A minibinder against an Olleya lipocalin family protein

The starting design was an 84-residue minibinder lying across an acidic, partly aromatic surface of a lipocalin family protein from Olleya.

Target sequence: MKKLTLVFSLFSLILFSCGNDDDNGDSITQDPFIATWQYYKYFEDGTEIVLEDCETQSTFQVFENGDFMSTFYELDTNDDCQIEGTTNGTWENVGNGFYSTTFDGETVTSEVHFDGNTLYFEDVDGGITYRDVYIKI

Starting binder: DPALERALDALRERVARDPKLRERLLRNDRPRILRVEVDGRSFFFRVRLDPDDSLYVRPIGPWPFGYPVDPDDSPTRRFDRIRR

Structure prediction before any mutation:
Amino acid sequence: MKKLTLVFSLFSLILFSCGNDDDNGDSITQDPFIATWQYYKYFEDGTEIVLEDCETQSTFQVFENGDFMSTFYELDTNDDCQIEGTTNGTWENVGNGFYSTTFDGETVTSEVHFDGNTLYFEDVDGGITYRDVYIKI
Amino acid sequence: DPALERALDALRERVARDPKLRERLLRNDRPRILRVEVDGRSFFFRVRLDPDDSLYVRPIGPWPFGYPVDPDDSPTRRFDRIRR
């Protein structure tokens, strides 16, 4: 009885996941990148380096129209939390988990790793793997 | 790129002149993302300072994208004894 129920549930999910809109075509699956993301965690070679409270105020927004904006915070010379930088740019899903963003005519392509309500970017430099984790808010 | 070299110079001077920034860079031995503006352009760097005043600087893309704009032209640079 439970096994038959699981099979029906999986079958229903597969149909829904395969874009099985009834022919009215109104159900739209939004790109998971479209959200407001907050700086959440930072890792070097799998070891968490705890972010300061000021840094966790940093956010970026990805808009459905292809725009994005971001605000990065850091402490100033008086130890007051201030905006260190702001970006306004565009983004594009280029497939296979890769996204391109463009700011001031320069384009960066990165793999975005989604995990529940989080995403992360990874970069390797000098033999160290850097991971920056963002959480959906 | 002459603007990048000026931005690197401005960054070195910012770190050399700001003891609170140097203290933060040394605390927890971790890099920070710093911004400098040169000729109306923003330059972002991943910056690490060692206790011997060696500064490690990598040009990166604008936040939140911490990757170099051109990875072939943006290697980490080392500056020794930035306060001499």
């Amino acid at each position: 009885m439970k096994k038959l129920t699981l099979v029906f549930s999986l079958f229903s999910l597969i149909l829904f996941s395969c874009g099985n809109d009834d022919d009215n075509g109104d159900s739209i699956t939004q790109d998971p990148f479209i959200a407001t993301w907050q700086y959440y965690k930072y890792f070097e070679d799998g070891t968490e380096i705890v972010l300061e409270d000021c840094e966790t105020q940093s956010t970026f927004q990805v808009f459905e129209n292809g725009d994005f904006m971001s605000t990065f915070y850091e402490l100033d010379t008086n130890d007051d939390c201030q905006i260190e930088g702001t970006t306004n740019g565009t983004w594009e899903n280029v497939g296979n988990g890769f996204y391109s963003t463009t700011f001031d005519g320069e384009t960066v392509t990165s793999e975005v790793h989604f995990d529940g309500n989080t995403l992360y970017f990874e970069d390797v430099d000098g033999g160290i793997t850097y991971r920056d984790v963002y959480i959906k808010i | 790129d002459p603007a990048l070299e000026r931005a690197l110079d401005a960054l070195r001077e910012r770190v050399a002149r700001d003891p609170k920034l140097r203290e933060r860079l040394l605390r927890n031995d971790r890099p920070r993302i710093l911004r400098v503006e040169v000729d109306g352009r923003s330059f972002f760097f991943r910056v690490r300072l060692d206790p011997d005043d060696s500064l490690y600087v990598r040009p990166i893309g604008p936040w939140p994208f911490g990757y170099p704009v051109d990875p072939d032209d943006s290697p980490t640079r080392r500056f020794d004894r930035i306060r001499r």

Arginines from the binder's helices, loops and strands paired with the target's carboxylates. The binder loop from Pro62 to Tyr67 covered target strands, with Trp63 against the target's Phe60, Phe72 and Tyr134. Every structure and outcome here was computed, and none was measured experimentally.

1. Arg14 to Ala (first helix), with Arg32 to Ser and Leu34 to Glu (first strand), was flagged as looser than the starting design in the prediction. Ala14 gave up a salt bridge to the target's Glu84, Ser32 lost those to Glu52 and Glu74, and Glu34 put negative charge beside Glu74. Poorer charge matching was a plausible cause, and the start remained the current lead.

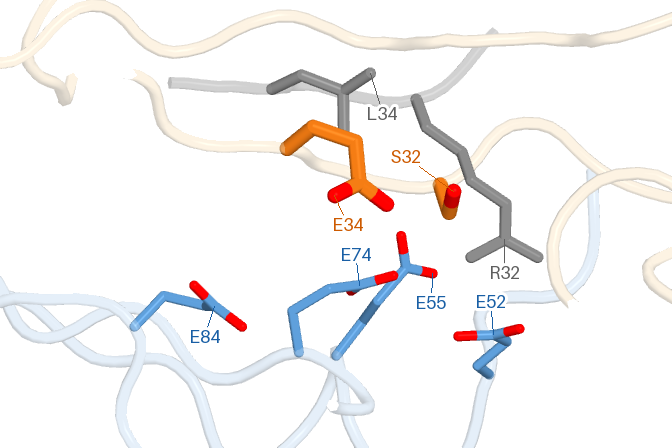
Arg32 to Ser and Leu34 to Glu near target Glu52, Glu55, Glu74 and Glu84, with old side chains gray, new ones orange and target residues blue. Dashes in these pictures mark polar contacts in a single prediction; the text counts only contacts that most of the models share.

2. Together, Arg30 to Ala (loop), Arg46 to Ile (second strand) and Pro62 to Arg (loop) pushed predicted binding downward. Salt bridges from positions 30 and 46 to the target's Glu55 and Asp132 disappeared, while Arg62 kept contact with Phe103 but not Thr87. The lost charge pairs may have mattered, and the variant was dropped.

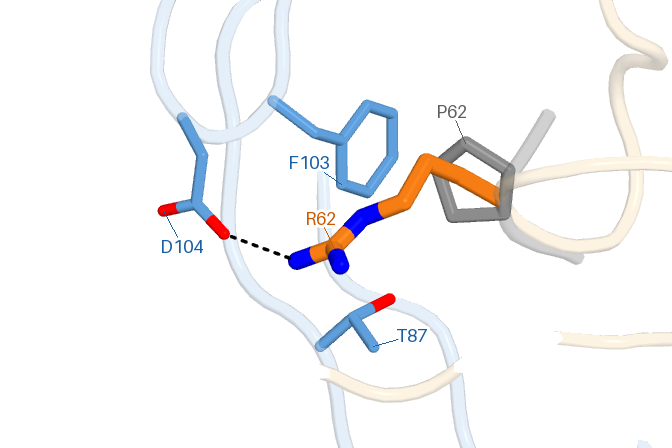
Pro62 to Arg with target Thr87, Phe103 and Asp104.

3. When Tyr67 to Ile went into the binder's loop, predicted affinity held. Isoleucine still lay against the target's Val108 and Ser110 but no longer reached Phe121 or Asp123, suggesting the ring's extra reach added little. The current lead stayed.

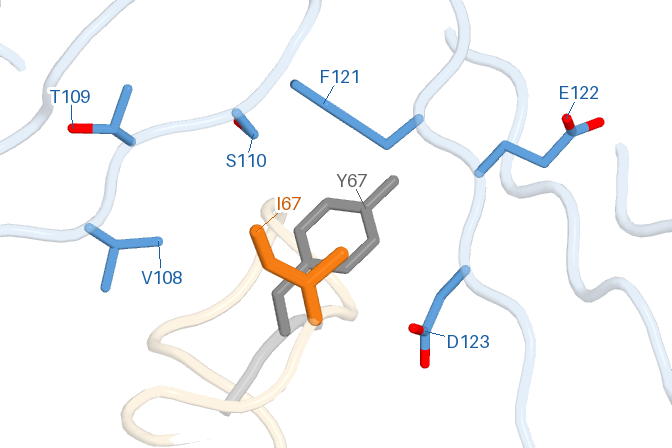
Tyr67 to Ile with target residues including Val108, Ser110, Phe121 and Asp123.

4. The variant with Arg35 to Met (first strand), Pro64 to Ala and Thr76 to His (both in loops) was modelled as indistinguishable from the current lead. Met35 kept the backbone hydrogen bond to the target's Glu84, which needs no particular side chain. Ala64 left Phe60 and Tyr134, while His76 added a hydrogen bond to Tyr130. The binder shifted, perhaps balancing losses with gains, and nothing was carried forward.

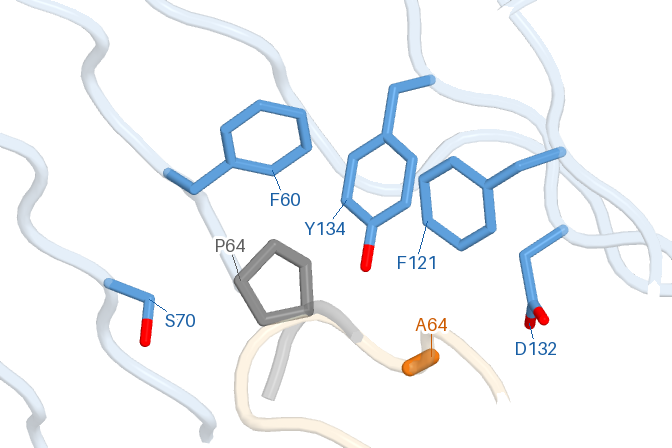
Pro64 to Ala with target Phe60, Ser70, Phe121, Asp132 and Tyr134.

5. Asn28 to Asp, in the loop after the second helix, moved computed binding upward. Asparagine had made no steady contact, and aspartate sat near the target's like-charged Glu52, so the local contacts did not explain the gain. Elsewhere, the binder's Arg14 switched from target Glu84 to Glu74, and its Arg35 gained contacts with Phe72 and Glu74. This became the current lead.

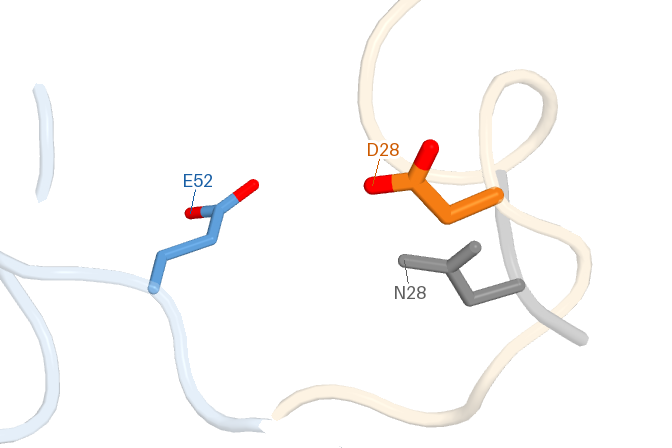
Asn28 to Asp beside target Glu52.

6. With Tyr67 to Glu in the loop, affinity was expected to hold. Tyrosine in the current lead hydrogen-bonded to the target's Glu106 and leaned on Val108, whereas glutamate only grazed Val108 and Asp123. As with isoleucine, the ring seemed dispensable, but the mutation was not kept.

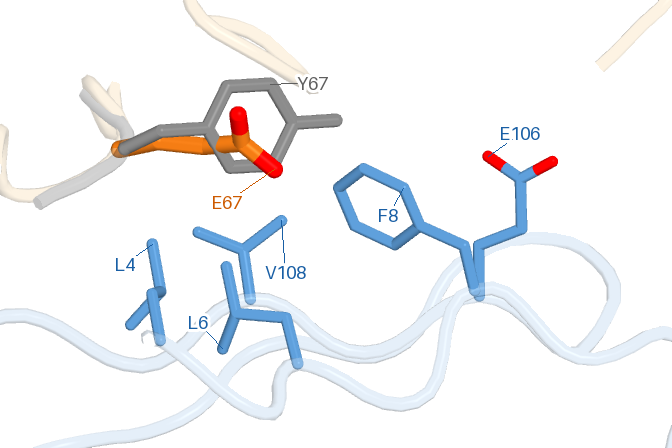
Tyr67 to Glu with target residues including Glu106 and Val108.

7. Leu34 to Gln and Arg46 to Ile in the strands, plus Phe65 to Ile in the loop, were predicted to bind far more loosely. Position 34 stayed marginal, and Ile65 retained much of the hydrophobic patch around the target's Phe33 and Phe121. Ile46 still touched Tyr42 but lost the hydrogen bond to it, the Tyr130 contact and the Asp132 salt bridge. That made position 46 a suspect, though it was not isolated. The variant was dropped.

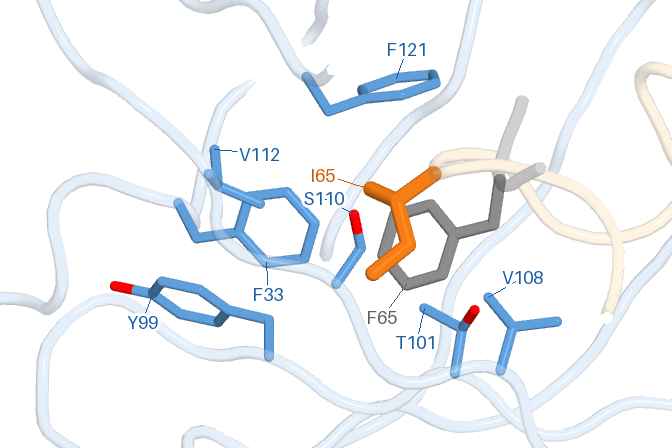
Phe65 to Ile with target residues including Phe33, Tyr99, Thr101 and Phe121.

8. Arg35 to Leu (first strand), Arg58 to Phe (third strand) and Phe65 to Thr (loop) moved modelled binding essentially nowhere. Leu35 stayed against the target's Glu84 and Gly85, Phe58 kept Tyr130 but lost salt bridges to Asp123 and Asp125, and Thr65 left its patch entirely. The binder settled differently, and new salt bridges from its Arg24 and Arg32 to target Glu74 may have compensated. The current lead stayed.

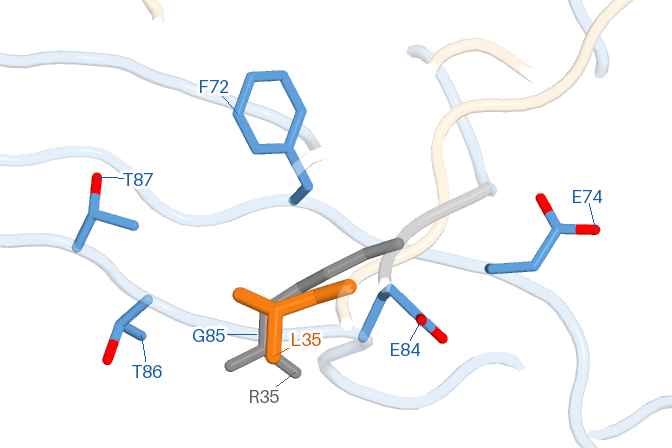
Arg35 to Leu with target residues including Phe72, Glu74, Glu84 and Gly85.

9. When Lys20 to Glu (second helix), Gly40 to Gln and Ser74 to Asp (both in loops) went in, predicted affinity fell sharply. The binder moved, losing the salt bridge from position 20 to the target's Asp79 and the hydrogen bond from position 74 to Asp125. Position 40 made no lasting contact either way. Placing acids where the partners had been acids probably hurt, and the variant was discarded.

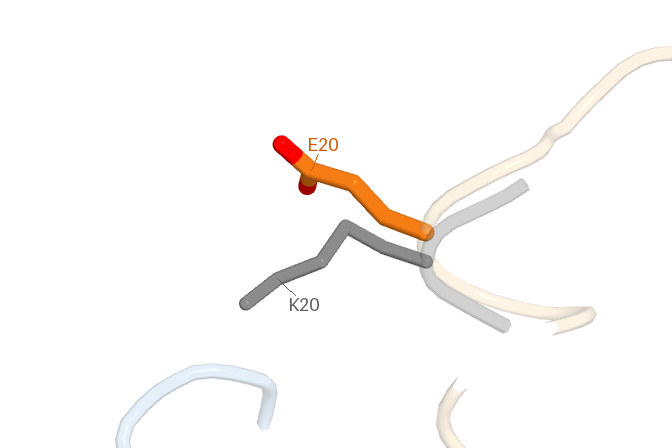
Lys20 to Glu, with the old binder laid onto the new pose and no target residue close enough to draw.

10. Arg58 to His, in the third strand, was predicted to be on a par with the current lead. Salt bridges to the target's Asp123 and Asp125 gave way to a hydrogen bond with Asp125, and the Tyr130 contact went. A full positive charge seemed unnecessary here. The mutation was not adopted at this step.

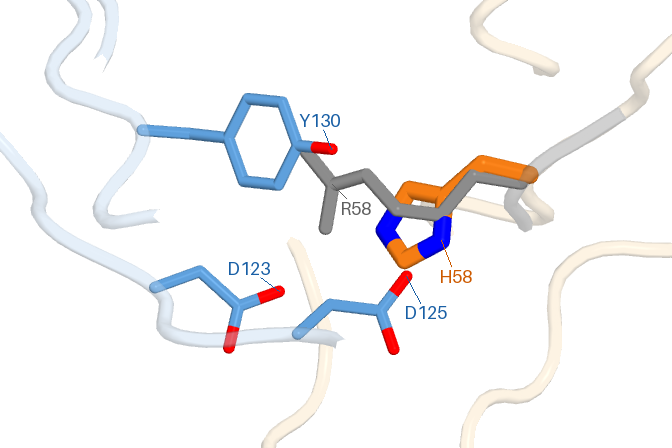
Arg58 to His with target Asp123, Asp125 and Tyr130.

11. Arg32 to Phe and Leu34 to Ala (first strand), with Ser42 to Thr (second strand), drove computed binding steeply downward. Phe32 rested against the target's Glu74 instead of pairing with Glu52, Ala34 lost its faint contacts, and Thr42 met Phe103. An aromatic ring was probably a poor substitute for arginine among carboxylates, though the mutations could not be separated. None was kept.

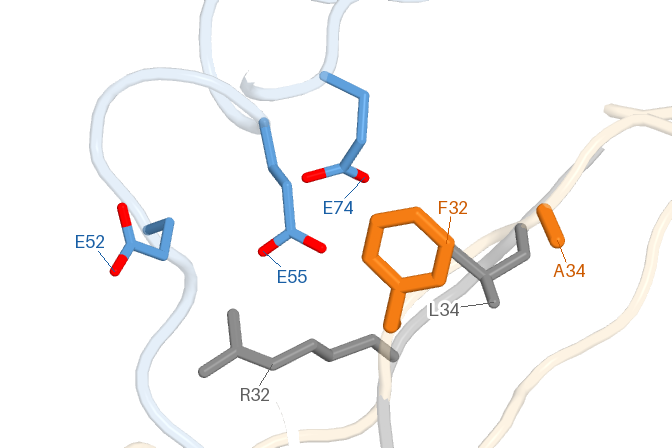
Arg32 to Phe and Leu34 to Ala with target Glu52, Glu55 and Glu74.

12. With Pro31 to Ala and Val69 to Pro in loops, and Arg58 to His in the third strand, predicted affinity rose. Pro31 had rested against the target's Tyr42 and Glu44. Ala31 instead made a backbone hydrogen bond to Glu44, plausibly through the amide hydrogen that proline lacks. His58 hydrogen-bonded to Asp123, while Pro69 lost contact with Asp125. The binder's Arg46 also gained a salt bridge to target Asp123, and its Gly66 a backbone bond to Ser110. Since His58 alone had been neutral, the gain likely needed one or both loop mutations. All three entered the current lead.

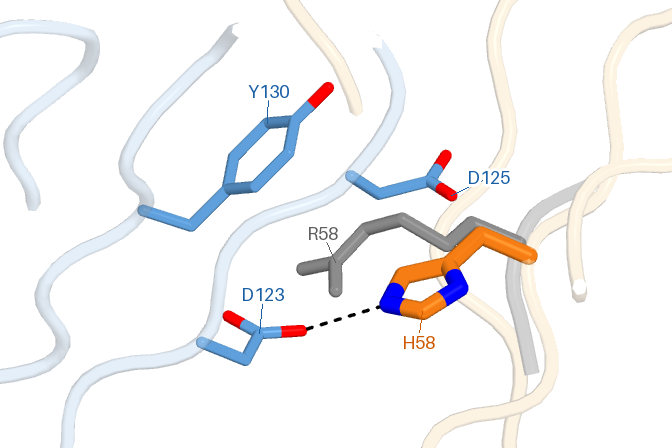
Arg58 to His with target Asp123, Asp125 and Tyr130.

13. Arg35 to Met (first strand), with Pro62 to Asp and Pro64 to Glu (loop), was flagged as far looser in the prediction. No reliable bound arrangement emerged, so new contacts could not be read. Arg35 had lain along the target's Phe72 and Glu84, Pro62 against Phe103 and Val108, and Pro64 among aromatics including Phe60 and Tyr134. Met35 had been tolerated in variant 4, so acids on that hydrophobic surface were the likelier cause. The variant was dropped.

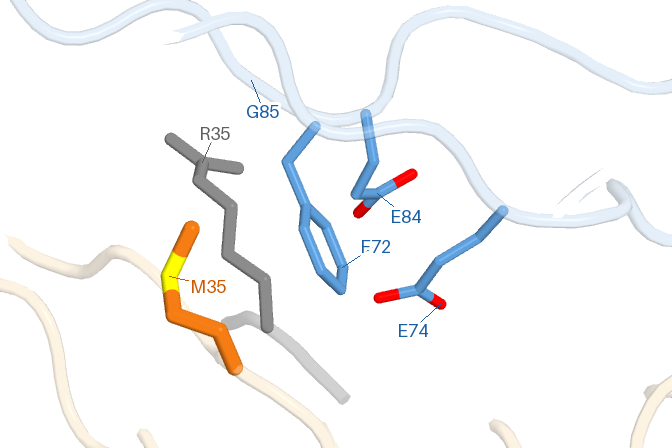
Arg35 to Met, laid onto the earlier design's pose, with target Phe72, Glu74, Glu84 and Gly85.

14. Asp18 to Leu and Arg30 to Asn in loops, plus Leu34 to Gln in the first strand, pushed expected binding far downward. Leu18 gained contact with the target's Leu75 to Thr77, and Gln34 stayed peripheral. Asn30 kept Ile49 but lost the Glu55 salt bridge, and the binder's Arg32 let go of target Glu52. The lost charge pairs may have outweighed the added packing, and the current lead stayed.

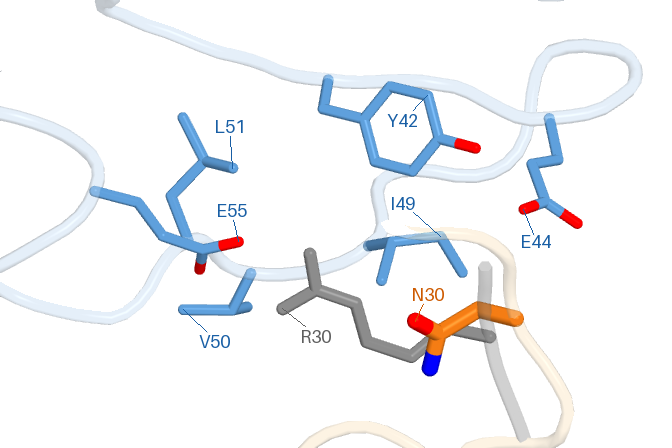
Arg30 to Asn with target residues including Glu44, Ile49 and Glu55.

15. When Ser42 to Ala went into the second strand, modelled affinity held. Both side chains only brushed the target's Thr87, so the hydroxyl apparently contributed little. The mutation was not kept.

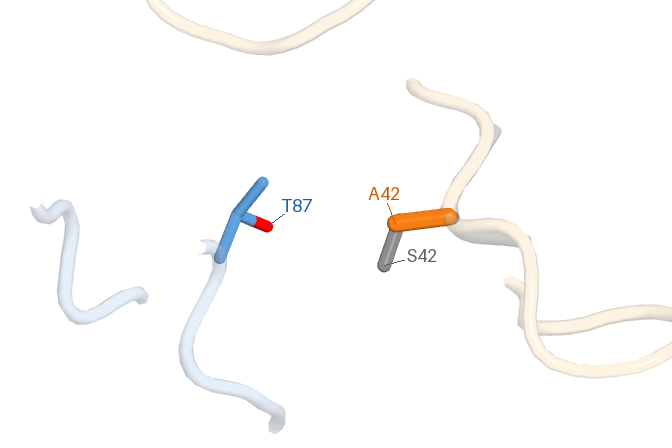
Ser42 to Ala beside target Thr87.

16. Arg27 to His (second helix), with Phe44 to Tyr and Arg46 to His (second strand), was predicted to be much looser than the current lead. His27 lost the salt bridge to the target's Glu52, while Tyr44 stayed against Phe72. His46 hydrogen-bonded to Tyr39 and Asp132 in place of salt bridges to Asp123 and Asp132, and the binder shifted. Shorter, mostly neutral histidines probably served these sites less well. The variant was dropped.

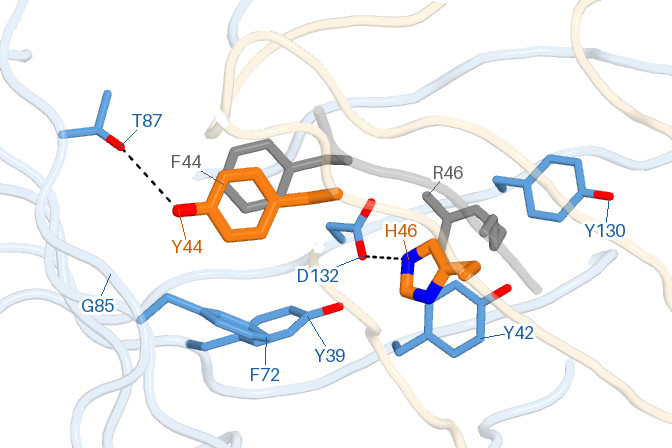
Arg46 to His and Phe44 to Tyr with target residues including Tyr39, Tyr42, Phe72 and Asp132.

The best design was variant 12, carrying Asn28 to Asp, Pro31 to Ala, Arg58 to His and Val69 to Pro. It was predicted to bind far better than the start, with a confidently modelled interface.

Final binder: DPALERALDALRERVARDPKLRERLLRDDRARILRVEVDGRSFFFRVRLDPDDSLYVHPIGPWPFGYPPDPDDSPTRRFDRIRR

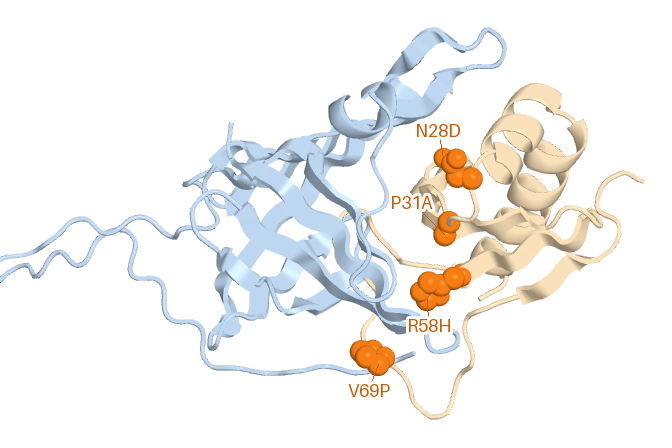
The final complex, with the target pale blue, the binder pale orange and side chains that differ from the start as orange spheres.

The predictions favored long, positive side chains facing the target's acids: binder Arg27 and Arg32 at Glu52, Arg30 at Glu55, Arg46 at Asp123 and Asp132, and Lys20 at Asp79. Every variant replacing one of these fared worse, as did every one replacing Leu34, though always alongside other mutations. The best design also kept a nonpolar loop from Pro62 to Phe65 on the target's aromatic strands, where Trp63 was never varied and smaller residues at 64 or 65 were tolerated only with a shifted pose. It offered a backbone hydrogen bond from Ala31 to target Glu44, while binder positions 42, 58 and 67 accepted other side chains. The predictions argued against acids at binder positions 62 and 64 or directly opposite target carboxylates, with Asp28 a favorable, unexplained exception.